The target is a tetratricopeptide repeat (TPR) domain protein from Bacteroidales, or possibly one domain of it. Its binding site is mostly helical, with a few loops, and mixes hydrophobic, polar and charged side chains. The binder is a nanobody, with three binding loops called CDR1, CDR2 and CDR3.

Target sequence: MHSQCRRLRAALVAAVLLLSAAVPARAQTADSEQLGRAIDYFQSGKYHEARLILQRLDGRYRLNPRFRAYLGVCHYYAWAYAEAAACLDSVIPRLSAFAPQERSFYCYAAAESHFQLQQYDRALPLYEQMLTLCQDNEKADAYYREGFIYMYREDWIAALDHFQNALVYYRRYRPEETARVAQIRNMIQGCCEKIKNKHG

Starting nanobody: QVQLVESGGGLVRPGGSLRLSCAASGSSLVFLYMGWYRQAPGKQRELVARINIDGFTKYADSVKGRFTISRDNAKNAVYLQMNSLKPEDTAVYYCNARDIGVRMEDYWGQGTQVTVSS

A model of the two together, with the target as the first chain:
């Protein structure tokens, strides 16, 4: 009974951390407890606290892809966009076995981080990937950001199309976001004026 | 939309056992964690047990060693094995889950009554 419980605990530690032979067993047990604490912080929205622990553990171990994704999300909420983008870009290709909704969340955080760094060529394919994976009530945010990306490229027709899609999804699923809806209507009008001026 | 459906509650003698089940219907959502809260008459709702997608658990001190939480990620289901039940475990037990999506929303079941009495 006791040896079976110890083997099950040891298997759990190995499954959630990539163990290093250079890390003593006592330290691995304490680090497994810290990982559990970081997961609880993350689940409670305490991203600063989770970030501190996960960043330390990432320095000592090769974290499971999900926990590296958690770290990337913690960086994103800490406005550490360069760290978030680097972390999430490295892990997203390794998530093909994950459910679509979970993958889309990480694509969103990565895309937003790249957007904030003004790295629009990197953000755009991540928003497109998010759109293929996410729930309909999450699509508006991606269309909204893509509208701006195409607007910055002066592709007024593509920007108009994406802002119109954003408007449809905000009105359908998030009608209480009245300030955002008003902003999108203004962006649509601006795109229309640019298109008319190019033809006129 | 997403509904959490509990089952397995009932009347049991002190020292007895019950197994609560909860499943998410009509959804392919991935839940960051699933768990159980309980509320006795005149008391505040309290966490009983919680299990995340990777199997990490948290238990209330009052149930450690007696209750075991588990989940089936493929079925989006969570289970609570309650052993050595005491009259103070009498409460309505609520299934709870939080998704891992852009909005990270909480979901609650309607509750199932557990009564421990002789």
């Amino acid at each position: 009974m006791h040896s079976q419980c110890r083997r099950l605990r040891a298997a759990l530690v190995a499954a959630v951390l990539l163990l290093s032979a250079a890390v003593p067993a006592r330290a691995q047990t304490a680090d497994s407890e810290q990982l559990g604490r970081a997961i609880d912080y993350f689940q409670s929205g305490k991203y600063h606290e989770a970030r501190l622990i996960l960043q330390r553990l990432d320095g000592r171990y090769r974290l499971n892809p999900r926990f590296r994704a958690y770290l990337g999300v913690c960086h994103y909420y800490a406005w550490a966009y360069a760290e978030a983008a680097a972390c999430l870009d490295s892990v997203i290709p390794r998530l093909s076995a994950f459910a679509p909704q979970e993958r889309s969340f990480y694509c969103y955080a990565a895309a937003e981080s790249h957007f904030q760094l003004q790295q629009y060529d990197r953000a755009l394919p991540l928003y497109e990937q998010m759109l293929t994976l996410c729930q309909d009530n999450e699509k508006a945010d991606a269309y909204y950001r893509e509208g701006f990306i195409y607007m910055y490229r002066e592709d007024w027709i593509a920007a108009l199309d994406h802002f119109q899609n954003a408007l449809v999804y905000y009105r359908r699923y998030r009608p209480e976001e009245t300030a955002r809806v008003a902003q999108i209507r203004n962006m649509i009008q601006g795109c229309c004026e640019k298109i008319k001026n190019k033809h006129g | 939309q997403v509904q959490l459906v509990e089952s397995g509650g009932g009347l049991v003698r002190p020292g007895g056992s019950l197994r609560l089940s909860c499943a998410a219907s009509g959804s392919s959502l991935v839940f960051l964690y699933m768990g159980w809260y309980r509320q006795a008459p005149g008391k505040q709702r309290e966490l009983v047990a919680r299990i995340n997608i990777d199997g990490f658990t948290k238990y209330a001190d009052s149930v450690k060693g007696r209750f075991t939480i588990s989940r089936d990620n493929a079925k989006n289901a969570v289970y609570l094995q309650m052993n050595s039940l005491k009259p103070e475990d009498t409460a309505v037990y609520y299934c709870n889950a939080r998704d891992i999506g852009v909005r990270m929303e909480d979901y609650w079941g309607q509750g199932t009554q557990v009564t421990v009495s002789s």

All structures and binding outcomes here come from computation, and none has been measured. Residues are numbered sequentially along each chain, not by an antibody scheme. Each mutant is made from, and compared with, the parent sequence, meaning the best design so far.

## Mutant 1: F56M and R103P

For the F56M, R103P mutant, the predicted verdict is a greatly impaired binder. In the parent, F56 of CDR2 rests against target G36 and I39, while R103 of CDR3 sits near the like-charged target R174. The mutant has no reliable pose. Losing the ring or constraining CDR3 with proline could each be responsible.

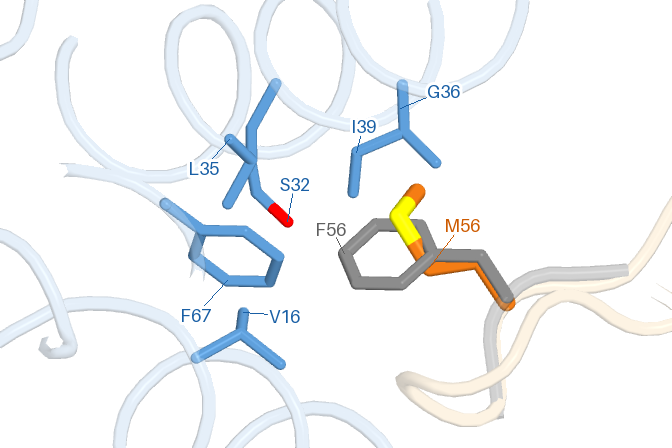
F56M laid onto the parent's pose near target G36 and I39, with the old side chain gray, the new one orange and target residues blue. Throughout, dashed lines are the polar contacts of just the one model drawn; the text goes by what most predictions agree on, which may be fewer bonds.

## Mutant 2: Y33P and I100F

Benchmarked against the parent, the Y33P, I100F mutant ranks far lower for predicted binding. Y33 in CDR1 originally touches target Q43, and I100 in CDR3 touches target E102 and F105. No trustworthy complex emerges. Proline may distort the backbone, or phenylalanine may crowd the site.

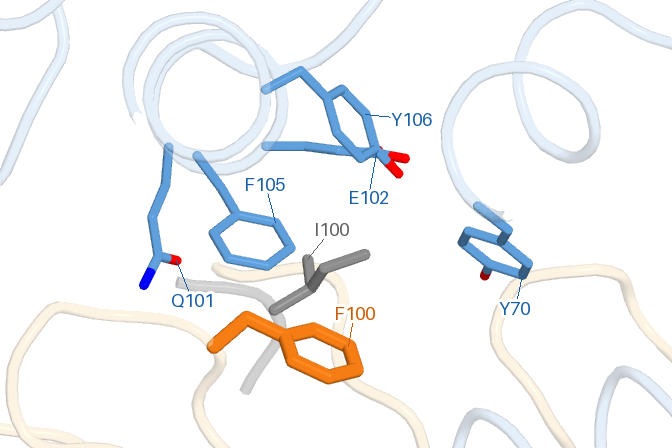
I100F placed on the parent's pose beside target E102, F105 and Y106.

## Mutant 3: D99P

Carrying D99P, the binder is predicted to bind more strongly than its parent. Both side chains at this CDR3 position only graze target Q101. Elsewhere, binder F56 gains contact with target F67, and binder M104 loses target F105. The benefit is probably indirect, perhaps from removing a negative charge near an acidic surface. D99P is carried forward.

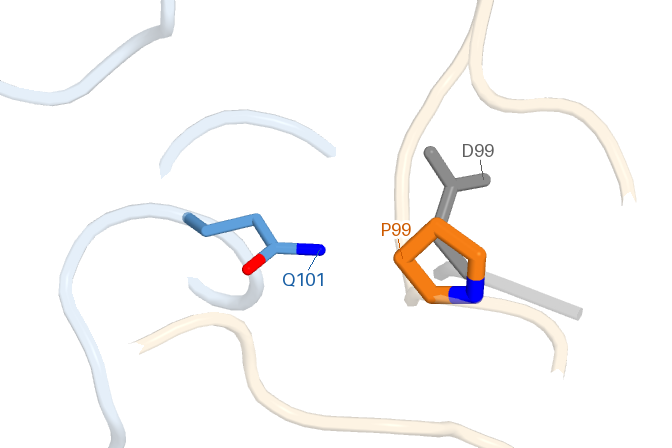
D99P beside target Q101.

## Mutant 4: R50H and F56Q

The computed verdict on R50H with F56Q is a severely impaired binder. In the parent's CDR2, R50 forms a salt bridge with target D40, and F56 covers target L35, G36, I39 and F67. The mutant cannot be placed with confidence. Polar glutamine seems ill-suited to that hydrophobic patch, but histidine's share of the damage is unknown.

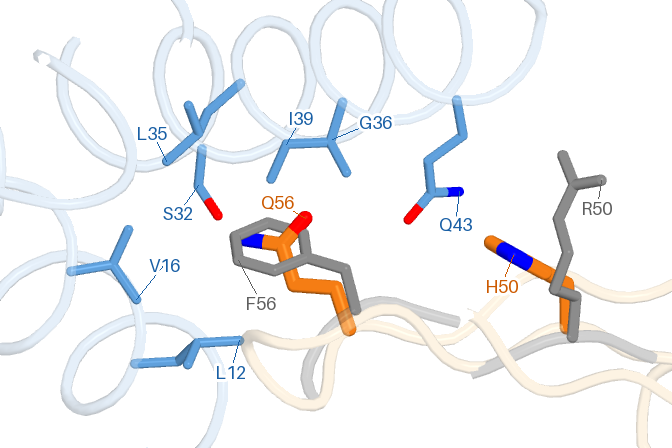
F56Q and R50H laid onto the parent's pose near target L35, G36, I39 and Q43.

## Mutant 5: R50W and V102I

Against the parent, the R50W, V102I mutant ranks higher for predicted binding. Binder position 50 trades its salt bridge for tryptophan packing against target D40 and Q43. In CDR3, I102 keeps valine's contact with target Y108 and backbone hydrogen bond to E138, and packs against M130 and E138 instead of F105. Binder M104 regains target F105.

Added nonpolar surface plausibly outweighs the lost charge pair, although neither substitution can be credited alone. Both are kept.

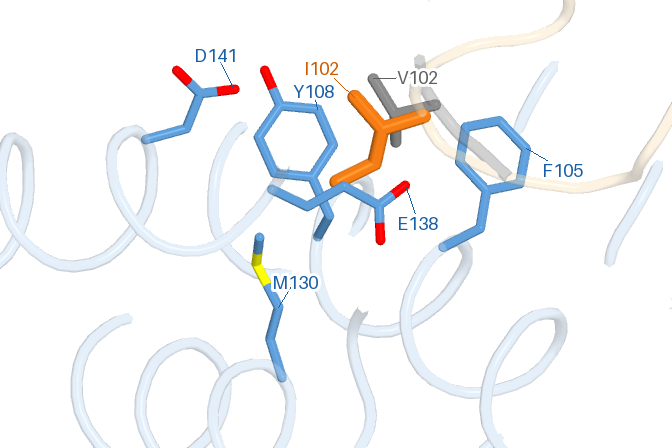
V102I among target F105, Y108, M130 and E138.

## Mutant 6: N52V and I53Q

With N52V and I53Q in CDR2, the modelled interaction is far weaker than the parent's. N52 hydrogen-bonds to target Q43, whereas valine cannot and only brushes target I39 and F67. Q53 lies against target R66, as isoleucine does. Neighboring contacts rearrange, with binder L32 and W50 both leaving Q43. The missing hydrogen bond is a plausible cause, but is not tested separately.

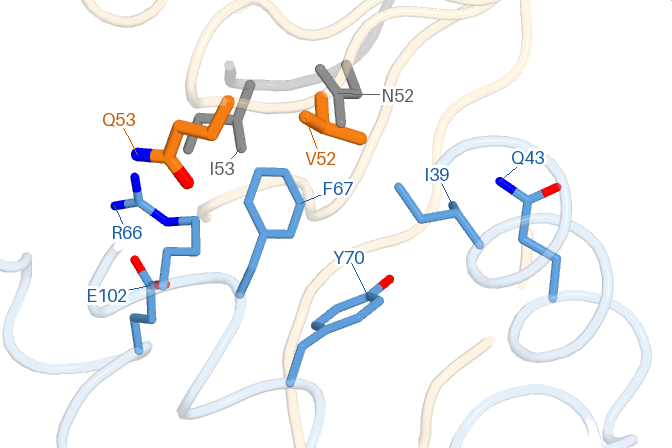
N52V and I53Q near target I39, Q43, R66 and F67.

## Mutant 7: G101M

For G101M, the predicted verdict is a roughly equivalent binder. This CDR3 glycine hardly meets the target, while methionine reaches target E138. Binder I102 exchanges target M130 for D141, and binder V30 loses target A99. Gains and losses appear to cancel, and the parent sequence stays.

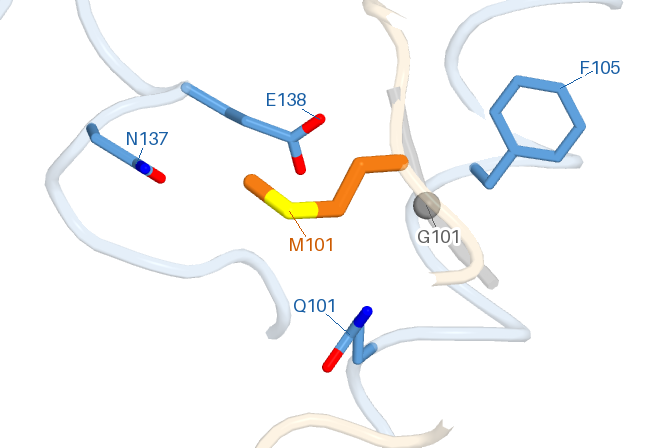
G101M near target Q101, F105 and E138.

## Mutant 8: F56V and R103Y

Compared with the parent, the F56V, R103Y mutant ranks much lower for computed binding. Binder F56 spans target G36, I39 and F67, and R103 lies against target R174. The mutant finds no dependable pose. Tyrosine would remove a like-charge pairing, but valine may be too small to replace the ring, and the two effects cannot be separated.

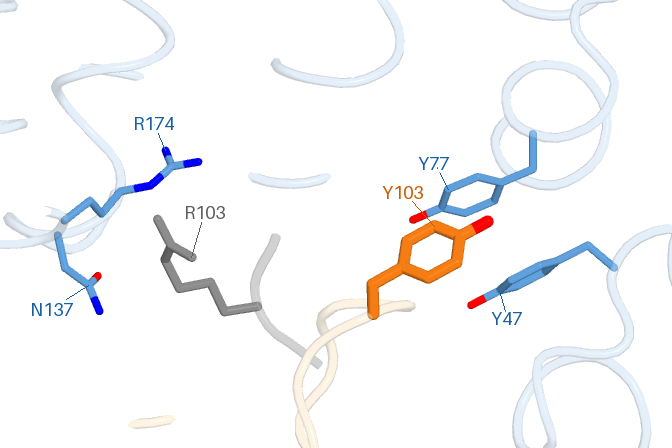
R103Y placed on the parent's pose near target N137 and R174.

## Mutant 9: F56L and I102T

Carrying F56L and I102T, the binder is expected to bind far more weakly. Again no convincing complex forms. Leucine lacks the flat face that F56 presents to target G36, I39 and F67, while threonine is smaller and more polar than the I102 that meets target Y108 and M130. Either end of the interface could be suffering.

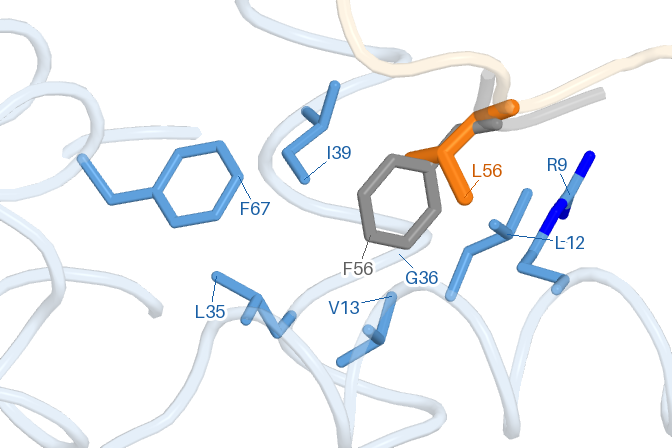
F56L near target L35, G36, I39 and F67.

## Mutant 10: Y59F

The computed verdict on Y59F is an essentially equivalent binder. Neither side chain at this CDR2 position makes lasting contact with the target, which probably explains why the hydroxyl is dispensable. The substitution is not retained.

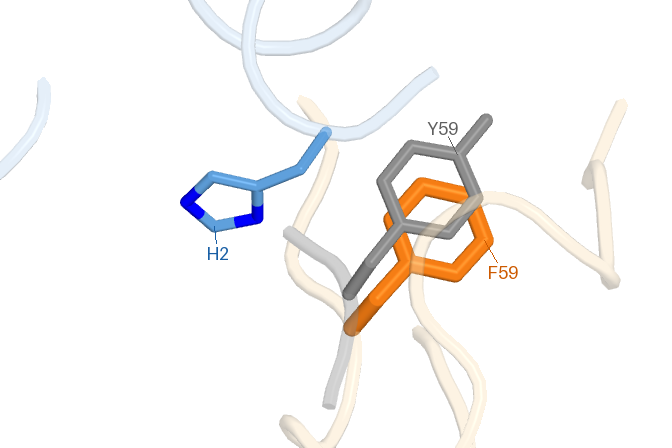
Y59F with target residue H2.

## Mutant 11: L29G and V30S

Set against the parent, the L29G, V30S mutant ranks lower for predicted binding. In CDR1, L29 leans on target Q101, while V30 touches target A99 and makes a backbone hydrogen bond to Q101. The smaller replacements only skim this surface. A new hydrogen bond from binder S28 to target Q135 apparently does not compensate.

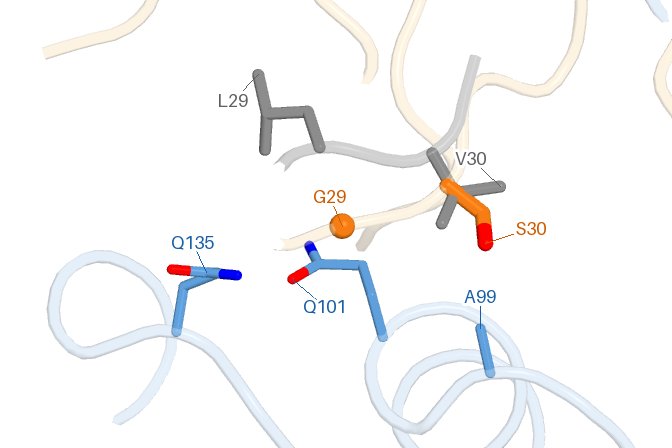
L29G and V30S beside target A99, Q101 and Q135.

## Mutant 12: L29I

With L29I alone, the modelled interaction is much weaker than the parent's. Leucine contacts target Q101, but its isomer yields no reliable pose. Isoleucine branches closer to the backbone, so CDR1 may be sensitive to shape here as well as size.

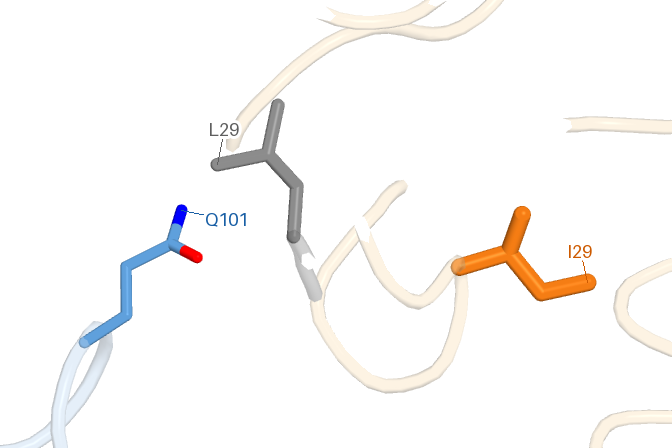
L29I laid onto the parent's pose beside target Q101.

## Mutant 13: N52H and M104F

For N52H with M104F, the predicted verdict is an improved binder. The pose shifts. Binder position 52 exchanges its hydrogen bond to target Q43 for one to Y70, and its new ring packs against I39 and F67. In CDR3, F104 makes no steady contact, whereas M104 touches target F105. Binder Y33 and W50 gain target I39, while L32 leaves F42 and Q43.

Histidine offers both packing and hydrogen bonding, but F104 could contribute by reshaping its loop. Both enter the parent sequence.

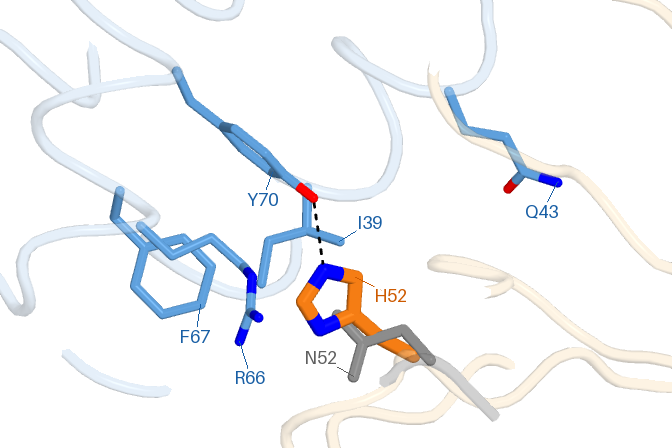
N52H among target I39, Q43, F67 and Y70.

## Mutant 14: V30G and R98D

Benchmarked against the parent, the V30G, R98D mutant falls far lower in predicted binding. Binder V30 contacts target A99 and Q101, and R98 in CDR3 hydrogen-bonds to the backbone of target Q43. The mutant has no credible pose. Glycine removes packing surface, while aspartate is short and cannot donate arginine's hydrogen bond, so either may be at fault.

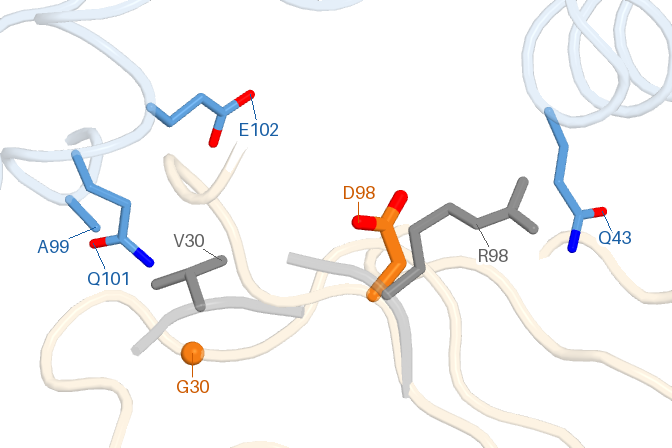
V30G and R98D placed on the parent's pose near target Q43, A99 and Q101.

## Mutant 15: P99S

Carrying P99S, the binder is predicted to bind more strongly. Neither residue steadily touches the target. Binder R98 now hydrogen-bonds to target Q43 rather than packing against it, and I100 gains target F42, while the V30 hydrogen bond to Q101 and the W50 hydrogen bond to Q43 disappear. These contacts do not clearly explain the gain. Serine may let CDR3 settle better while remaining uncharged, and it is kept.

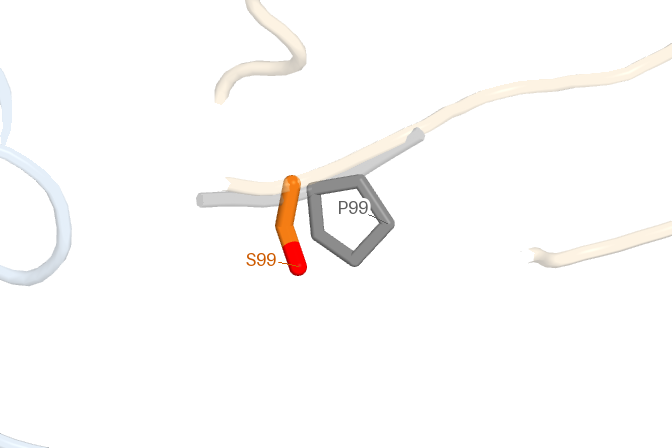
P99S, with no target residue close enough to draw.

## Mutant 16: D54I

The computed verdict on D54I is a greatly impaired binder. Isoleucine preserves this CDR2 position's contact with target F67 but loses the salt bridge to target R66. Binder I53 also loses R66, F56 loses F67 and W50 loses Q43. The charge pair probably holds the whole loop in place, so aspartate stays.

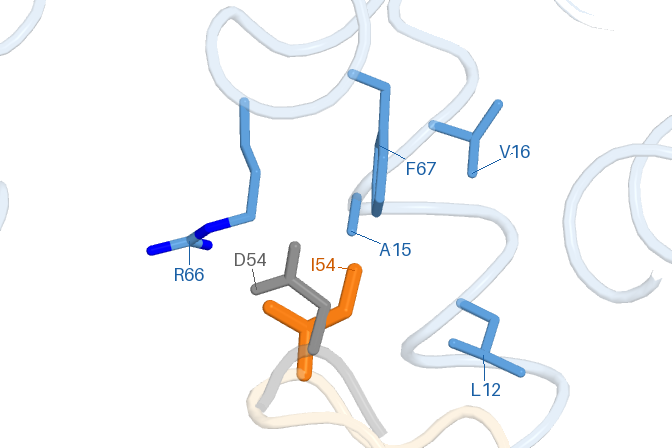
D54I near target R66 and F67.

## What the target wants

The best design is mutant 15, which carries R50W, N52H, D99S, V102I and M104F. It has a confidently modelled interface and far better predicted binding than the start.

Final nanobody: QVQLVESGGGLVRPGGSLRLSCAASGSSLVFLYMGWYRQAPGKQRELVAWIHIDGFTKYADSVKGRFTISRDNAKNAVYLQMNSLKPEDTAVYYCNARSIGIRFEDYWGQGTQVTVSS

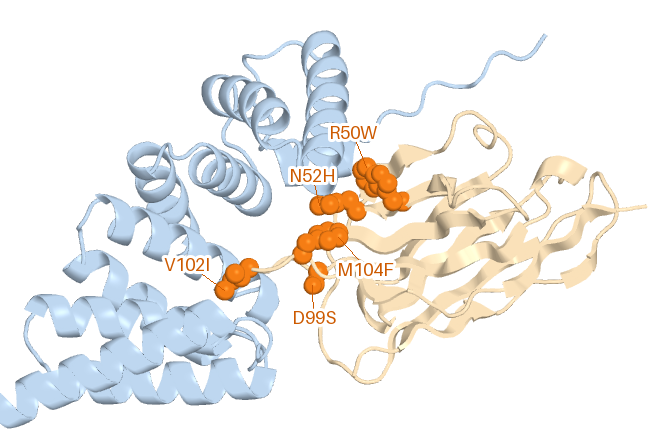
The final complex, with the target pale blue, the binder pale orange and side chains that differ from the start as orange spheres.

The predictions favor an aromatic cluster around target I39, formed by binder Y33, W50, H52 and F56. H52 also hydrogen-bonds to target Y70, and F56 extends to L12, V16, L35, G36 and F67. Every replacement of F56 fares badly, though always alongside another substitution. Beside this cluster, the models favor an acid at binder position 54 for target R66, while binder K58 pairs with target D40.

In CDR3, the favored design uses R98 to hydrogen-bond to target Q43, a small neutral residue at 99, and isoleucines at 100 and 102 against target F42, F105, Y106 and Y108. Binder R103 forms salt bridges with target D141 and E177 despite the nearby R174. In CDR1, L29 and V30 cover the surface around target A99 and Q101.

The predictions argue against removing the charge at binder position 54, placing isoleucine at 29, or shrinking 29 and 30 together. Phenylalanine at 59 and methionine at 101 are tolerated but bring no expected gain.